Designing a minibinder against a Streptomyces glycerophosphodiester phosphodiesterase

A beta strand offers a binder backbone groups to hydrogen-bond with, but those groups are much the same on any strand, so recognition also depends on fitting the side chains around them. This site on the glycerophosphodiester phosphodiesterase of Streptomyces scabiei posed that problem, with a strand of mostly small residues flanked by loops and a helix. The structures were computed, and every statement about binding is a prediction from a modelled interface, not a measurement.

Target sequence: MRTVTAVAHRGAPYLHRENTLDSLRAGLGLGADAVEFDVRTTRDGVPVLLHDSTLDRLWKVERPLSALSAAELSGLTAGGVPTLADALLATGDSRVMVDLPGAVNRRAVRRVLDVVREHEAEERVYYSADPPTLLAVRAATSWLLYTTEAAEKVKQEDMSG

Starting binder, 63 residues: KKKQIFYLMAEFDEDADSEDREKAKELIEERAKELEKIIGLKAKVTYFKVDNGIIYAEIEFEE

Predicted structure:
């Protein structure tokens, strides 16, 4: 049974807002072995947890993340959007899957890798990204663990509700 | 209410073959059943993917 890893996508969105610390903790509490979360970077280079390029869907803030500093983001969301550092601390020694959505950005990749290294989390972080971004991660480090890549998934859609 | 998604991943050596894939599917289904009991919702497998000795499924739970 230890050969099957259960990864809770964005934590537990069924129970809490996706990509929040409460969601990550609840995801582990649902029996997951690891949690997955999405990381994007603020205007001033701080990695934070967010899947969309804008804060509209989850936080009702009609702004792109790339236009906000971390301080502005905190003010607009009442500190509800975690940093990557917050997420690494909140998940303890658990494995995490870090998804890097969007286009390749070597500076953003470097910032993410620096935070992971500063928290000594290199051996428990797994990266998932589109192939161009994943190549940038591999180019920036020779010693980080990689487990999988995710090209954009092709789902067999049913739209019946 | 939102959906809950899990990725269930089985890791095999580089030599994964068709027998390993069938075994991985069985193990993934067993793990999904365990999660059904904890979550209290039925699991629906949405797809499988095989990548570099990793076989995984996306499992969706919804009310």
């Amino acid at each position: 049974m230890r050969t099957v890893t259960a990864v809770a996508h964005r934590g537990a969105p069924y129970l809490h807002r996706e990509n929040t610390l409460d969601s990550l903790r609840a995801g582990l509490g649902l029996g997951a072995d690891a949690v997955e979360f999405d990381v994007r970077t603020t205007r001033d280079g701080v990695p934070v947890l967010l899947h969309d390029s804008t804060l509209d869907r989850l936080w009702k803030v009609e702004r792109p993340l790339s236009a906000l500093s971390a301080a502005e983001l905190s003010g607009l969301t009442a500190g509800g959007v975690p940093t990557l550092a917050d997420a690494l601390l909140a998940t303890g020694d658990s494995r995490v899957m870090v998804d890097l959505p969007g286009a390749v950005n070597r500076r953003a990749v470097r910032r993410v890798l620096d935070v992971v290294r500063e928290h000594e989390a290199e051996e428990r972080v797994y990266y998932s990204a589109d192939p161009p971004t994943l190549l940038a991660v591999r180019a920036a480090t020779s010693w980080l663990l990689y487990t999988t890549e995710a090209a954009e998934k092709v789902k067999q859609e049913d739209m019946s509700g | 209410k939102k959906k809950q998604i899990f990725y269930l991943m089985a890791e095999f050596d580089e030599d994964a073959d068709s027998e390993d894939r069938e075994k991985a599917k069985e193990l993934i289904e067993e793990r999904a059943k365990e999660l059904e009991k904890i979550i209290g919702l039925k699991a629906k497998v949405t797809y499988f993917k095989v990548d570099n000795g990793i076989i995984y499924a996306e499992i969706e739970f919804e009310e």

The binder's first strand paired with the target strand, and its first helix lay alongside. Mutations were made in the template, meaning the best binder so far.

The first design carried L8Y, at a first-strand leucine that rested against target A6. The predicted loss was large, and the binder could not be placed reliably. Tyrosine was probably too bulky for the space beside the paired strands.

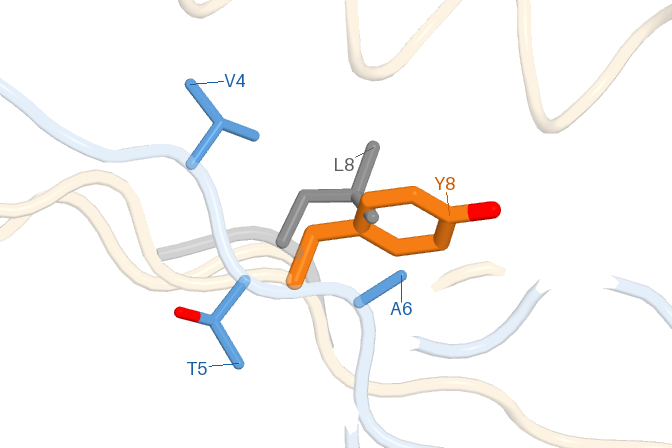
L8Y near target V4, T5 and A6, with the old side chain gray, the new one orange and target residues blue. Each close-up shows one of several predicted models, with close polar atoms joined by dashes; the text goes by what most predictions agree on, which may be fewer bonds.

Y7T changed the neighbouring tyrosine, which paired with the backbone of target V7 and both touched and hydrogen-bonded to target H9. The predicted effect was neutral. The binder shifted and threonine gave up the histidine contacts, but the backbone pairing survived and may have been the more important part.

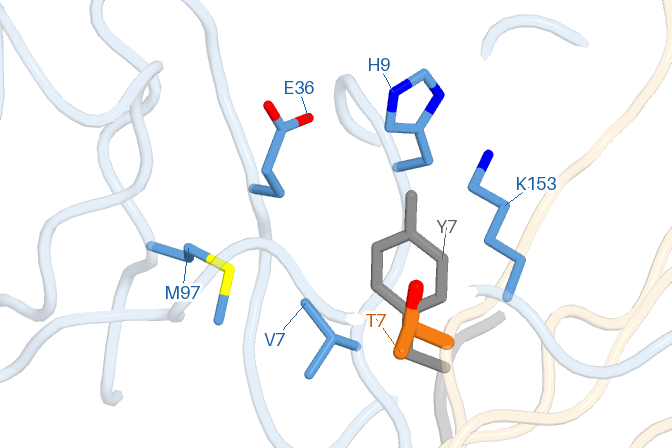
Y7T with target V7, H9, E36 and M97.

Y7T was then combined with Y56F, at a third-strand position with no steady target contact. Predicted binding again stayed level. In a shifted pose, T7 kept the backbone pairing, F56 met target Y146, and binder K49 and E63 reached target A151 and Y14, respectively. The added contacts brought no net benefit.

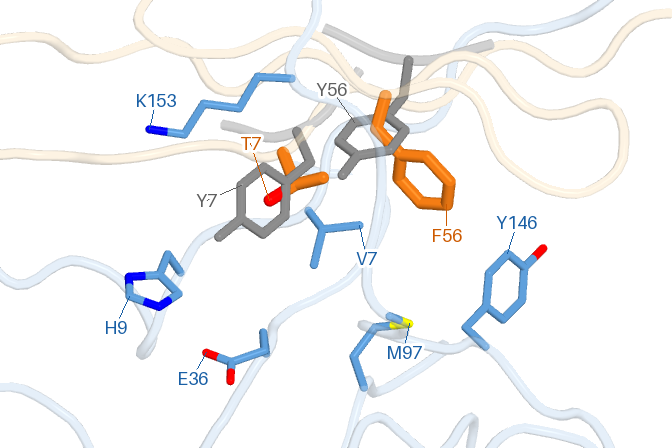
Y7T and Y56F with target V7, H9, M97 and Y146.

D20E lengthened an acidic side chain in the first helix that had no lasting contact with the target. The modelled interface was about as good as before. Glutamate found no partner either, which may explain the result, although binder V45 and K49 picked up contacts.

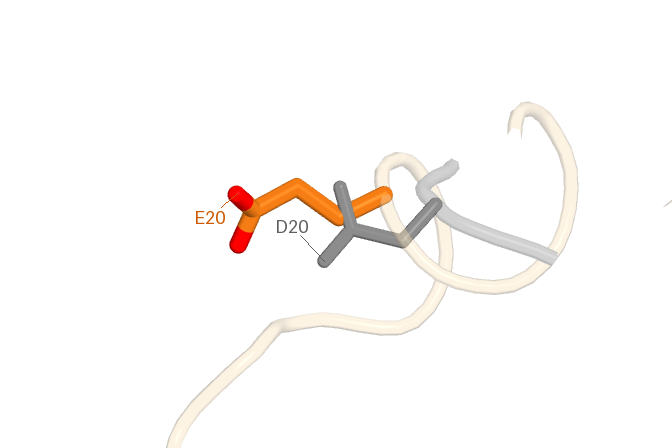
D20E, with no target residue near enough to draw.

The next design joined Q4L to L27Y. In the first strand, Q4 hydrogen-bonded to the backbone of target G11 and lay against target A12 and L30, while helical L27 grazed target T3 and V4. This was a poorer predicted binder. Leucine kept the packing but could not make the hydrogen bond, the pose moved, and binder F6 left target L30. The missing bond is a plausible cause, though Y27, which only brushed target V4, may have contributed.

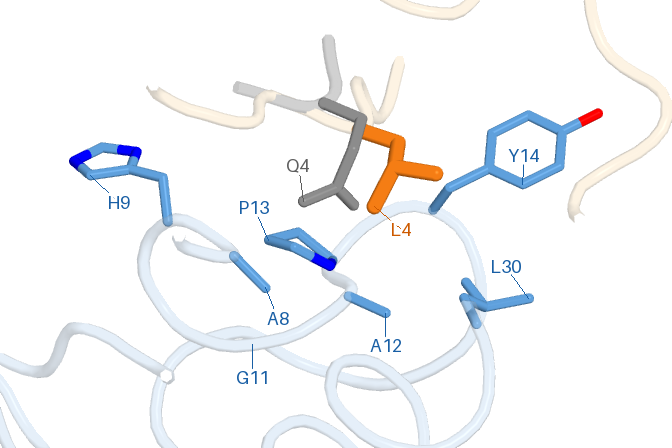
Q4L with target G11, A12 and L30.

L8I and R31Y changed the leucine over target A6 and a helical arginine that touched target V4, hydrogen-bonded to the backbone of target G31 and formed a salt bridge with target D33. The predicted effect was strongly negative, leaving no dependable pose. Either branching close to the backbone at position 8 or a neutral ring at position 31 could have spoiled the fit.

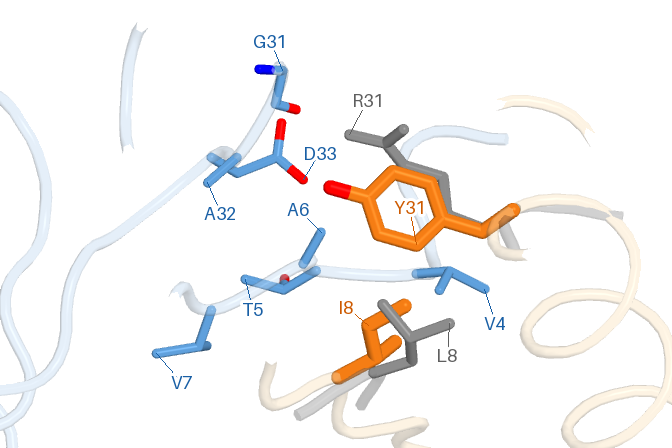
L8I and R31Y laid onto the template's pose, with target V4, A6, G31 and D33.

K25L replaced a first-helix lysine that made no steady contact with the target. The modelled interface improved, and this design became the template. Leucine made no steady contact either, but binder Y7 now touched target E36 and binder M9 touched target Y146. The benefit was presumably indirect, perhaps through the way the helix settled against the rest of the binder.

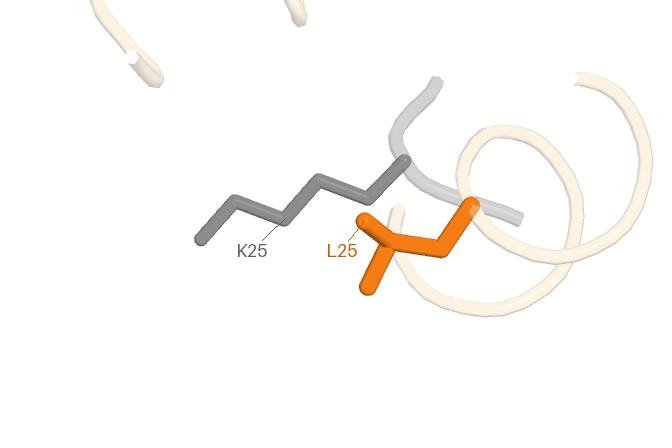
K25L, with no target residue within drawing range.

In the second strand, K49R exchanged one positive residue for another at a position with no regular partner on the target. A predicted loss followed. Arginine also lacked a partner, so the contacts did not explain it.

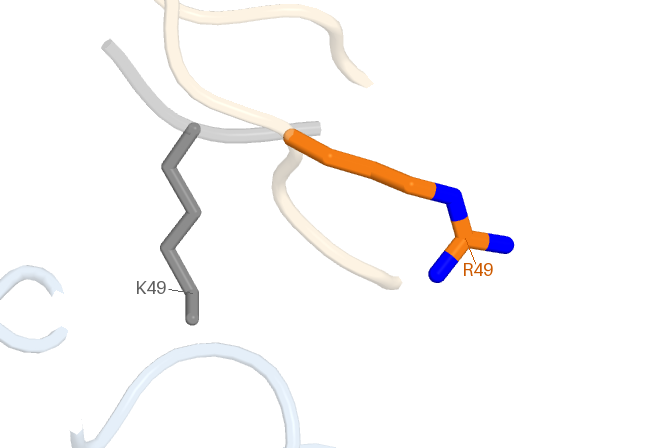
K49R with the old binder laid onto the new pose and no target residue close enough to draw.

I38R, at a helical residue lying against target L30, came with Y56F, where tyrosine had no steady contact. There was no clear predicted change. R38 still touched target L30, probably through its hydrocarbon stem, and hydrogen-bonded to the backbone of target G29, while F56 stayed unengaged. Contacts gained by binder F6 and I39 may have offset those lost by Q4 and Y7.

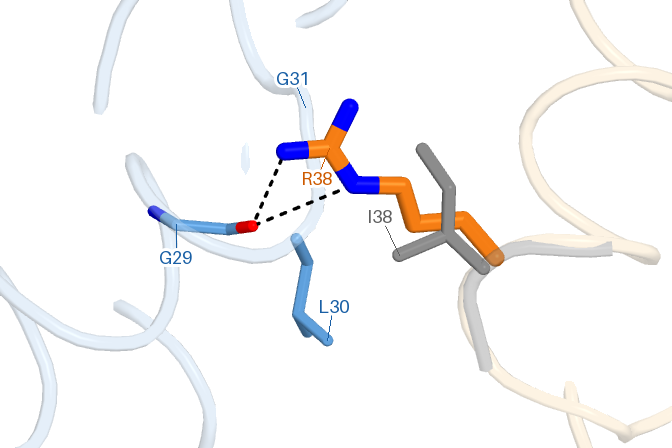
I38R with target G29, L30 and G31.

D13L altered a loop residue without a target partner, and R31K altered the arginine that engaged target V4, A6, G31 and D33. The modelled interface deteriorated. L13 remained free, and lysine kept the packing and salt bridge but not the hydrogen bond to target G31. That loss may have mattered, but its effect could not be separated from the loop change.

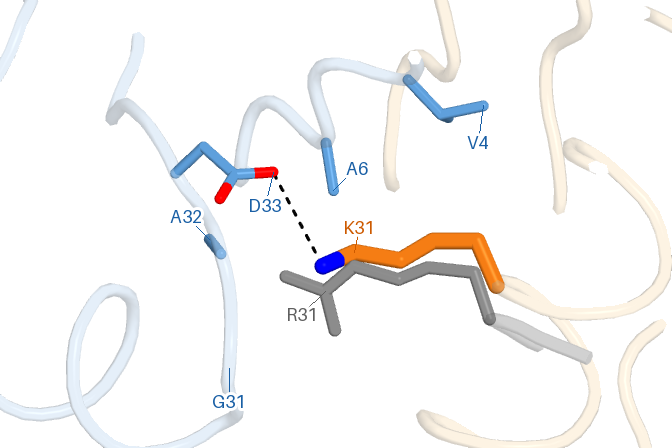
R31K with target V4, A6, G31 and D33.

R31L removed the same arginine, alongside L35Y at a helical leucine that only skimmed target A6 and L30. The result was a far poorer predicted binder, for which no reliable pose emerged. Leucine could not supply arginine's polar bonds, and tyrosine may have crowded the helix against the target.

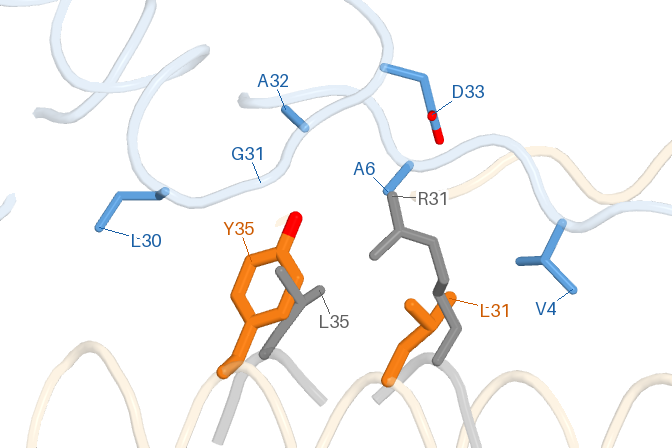
R31L and L35Y laid onto the template's pose, with target A6, L30, G31 and D33.

Y7H and I38K changed the tyrosine touching target V7, H9 and E36 and the isoleucine on target L30. Their predicted effect was negative. In a shifted pose, binder H7 kept the backbone pairing and touched target H9 without hydrogen-bonding to it, while K38 stayed on target L30. Both positions had tolerated other residues, so the cause remained unclear.

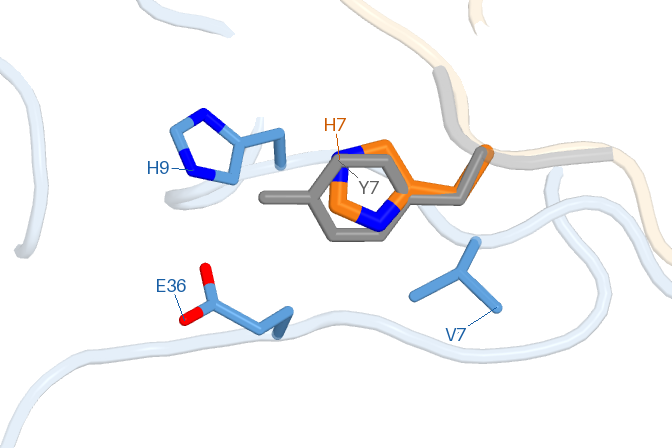
Y7H with target V7, H9 and E36.

K2P, at a loop lysine lying against target P13 and Y14, was paired with D51I, at a second-strand aspartate with no steady contact. The pair gave a predicted gain and was carried forward with K25L. P2 touched target P13, I51 reached target A150, and binder F6 and I39 gained packing. A stiffer loop or the new nonpolar contact could each have helped.

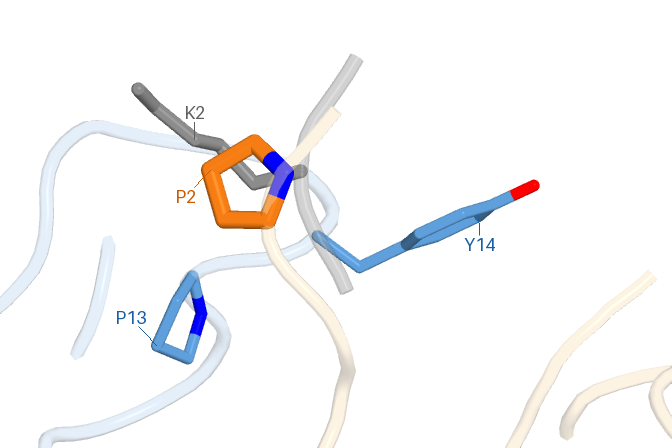
K2P with target P13 and Y14.

A24L enlarged a helical alanine beside target R2, and R31K again replaced the arginine contacting target V4, G31 and D33. Predicted binding was essentially unchanged. The pose shifted, L24 stayed against target R2, and K31 touched target V4 and A6 with neither of arginine's polar bonds. Those bonds therefore seemed dispensable in at least this setting.

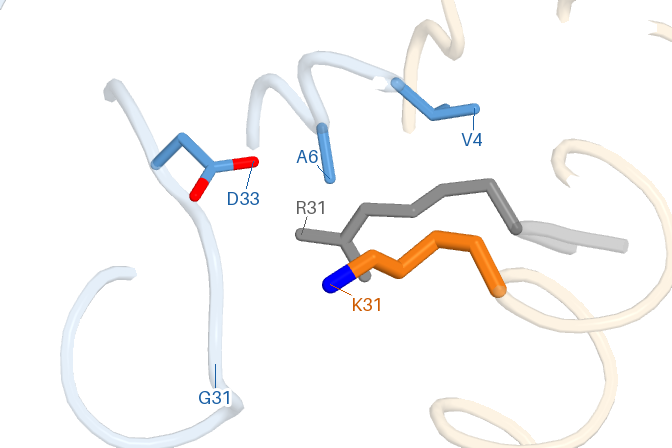
R31K beside target V4, A6, G31 and D33.

Q4E put a charge at the position that bonded to target G11 and touched target A12 and L30. This design was a poorer predicted binder. Glutamate bonded instead to the backbone of target Y14 and L15, and binder F6 again lost target L30. Glutamine can donate a hydrogen bond to a backbone carbonyl, whereas leucine and charged glutamate cannot, which would fit both results at this position.

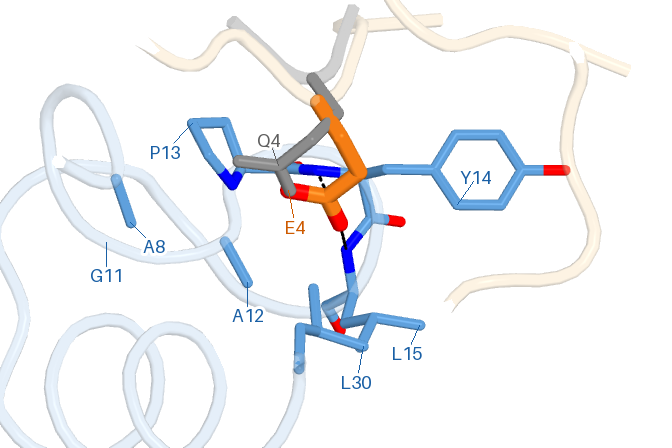
Q4E with target G11, A12, Y14, L15 and L30.

K1V and I5N changed the terminal lysine resting on target Y14 and a first-strand isoleucine that paired with and lay against target H9. The modelled interface deteriorated sharply. V1 had no steady contact, N5 kept only the backbone pairing, and the binder shifted, with Q4 losing target G11 and A12. Side-chain packing probably held this end in place, though neither mutation was tested alone.

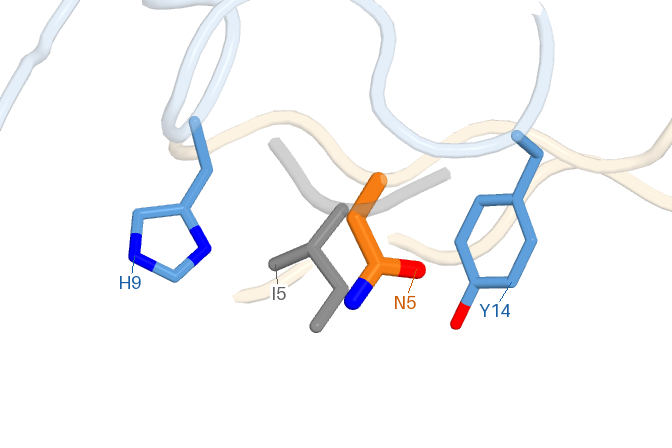
I5N with target H9 and Y14.

A43D changed a loop alanine that lightly brushed target S160, and F48Y changed a second-strand ring touching target V154, Q156 and M159. Neither a predicted gain nor a loss resulted. D43 had no steady contact and Y48 retained only target M159, suggesting that this outlying patch contributed little.

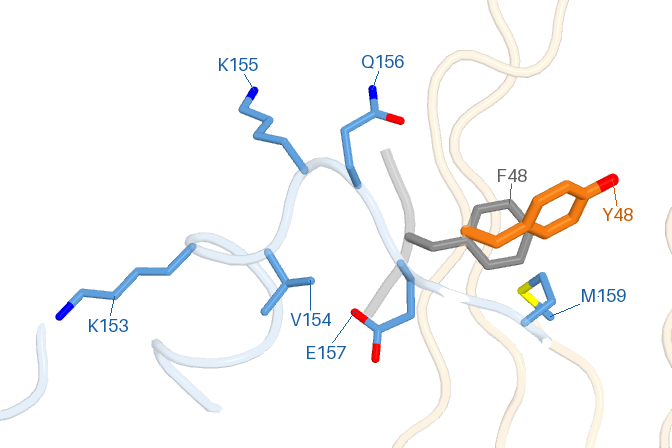
F48Y with target V154, Q156 and M159.

M9I replaced a first-strand methionine that paired with target T5 and touched target T5, M97 and Y146, while L27A trimmed a helical leucine against target R2. The predicted effect was positive, and both mutations were kept. I9 retained only the backbone pairing, A27 still touched target R2, binder D20 gained a backbone hydrogen bond to that arginine, and binder I51 reached target A151. Isoleucine's preference for strands or the room left by alanine may have outweighed the lost packing.

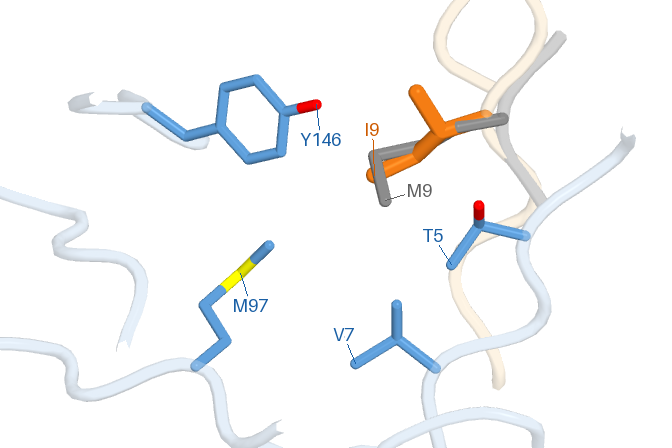
M9I with target T5, V7, M97 and Y146.

That design was the best overall. With K2P, M9I, K25L, L27A and D51I, it was a far better predicted binder than the starting design, and its interface was modelled with confidence.

Final binder: KPKQIFYLIAEFDEDADSEDREKALEAIEERAKELEKIIGLKAKVTYFKVINGIIYAEIEFEE

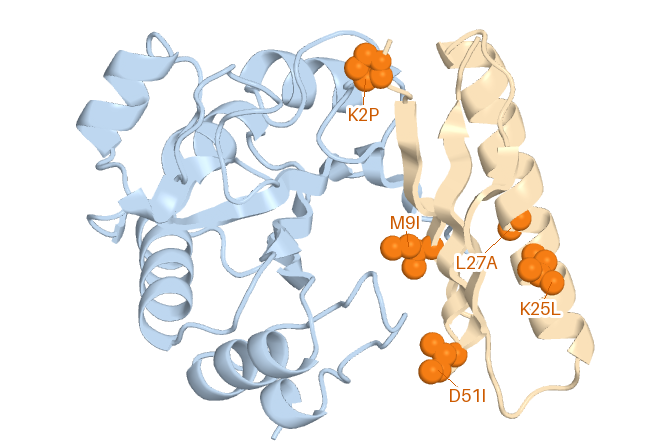
The final complex, with the target pale blue, the binder pale orange and side chains that differ from the start as orange spheres.

The predictions favored a binder whose positions 5, 7 and 9 paired with the backbone of target H9, V7 and T5, with isoleucine at 5 and 9 and tyrosine at 7, where threonine was also tolerated. Around that pairing, they favored a hydrogen-bond donor, Q4, for target G11, an aromatic F6 across target A8, L30 and A32, and a side chain of leucine's size at 8. On the helix, they favored a long positive residue at 31 near target D33, most safely arginine, and hydrocarbon at 38 and 39 against target L30.

The predicted gains came mostly from the margins: leucine at 25, proline at 2 together with isoleucine at 51, and alanine at 27 together with isoleucine at 9. The predictions argued against tyrosine at 8, glutamate at 4 and arginine at 49 and, on the weaker evidence of paired mutations, against an uncharged residue at 31 or a polar one at 5.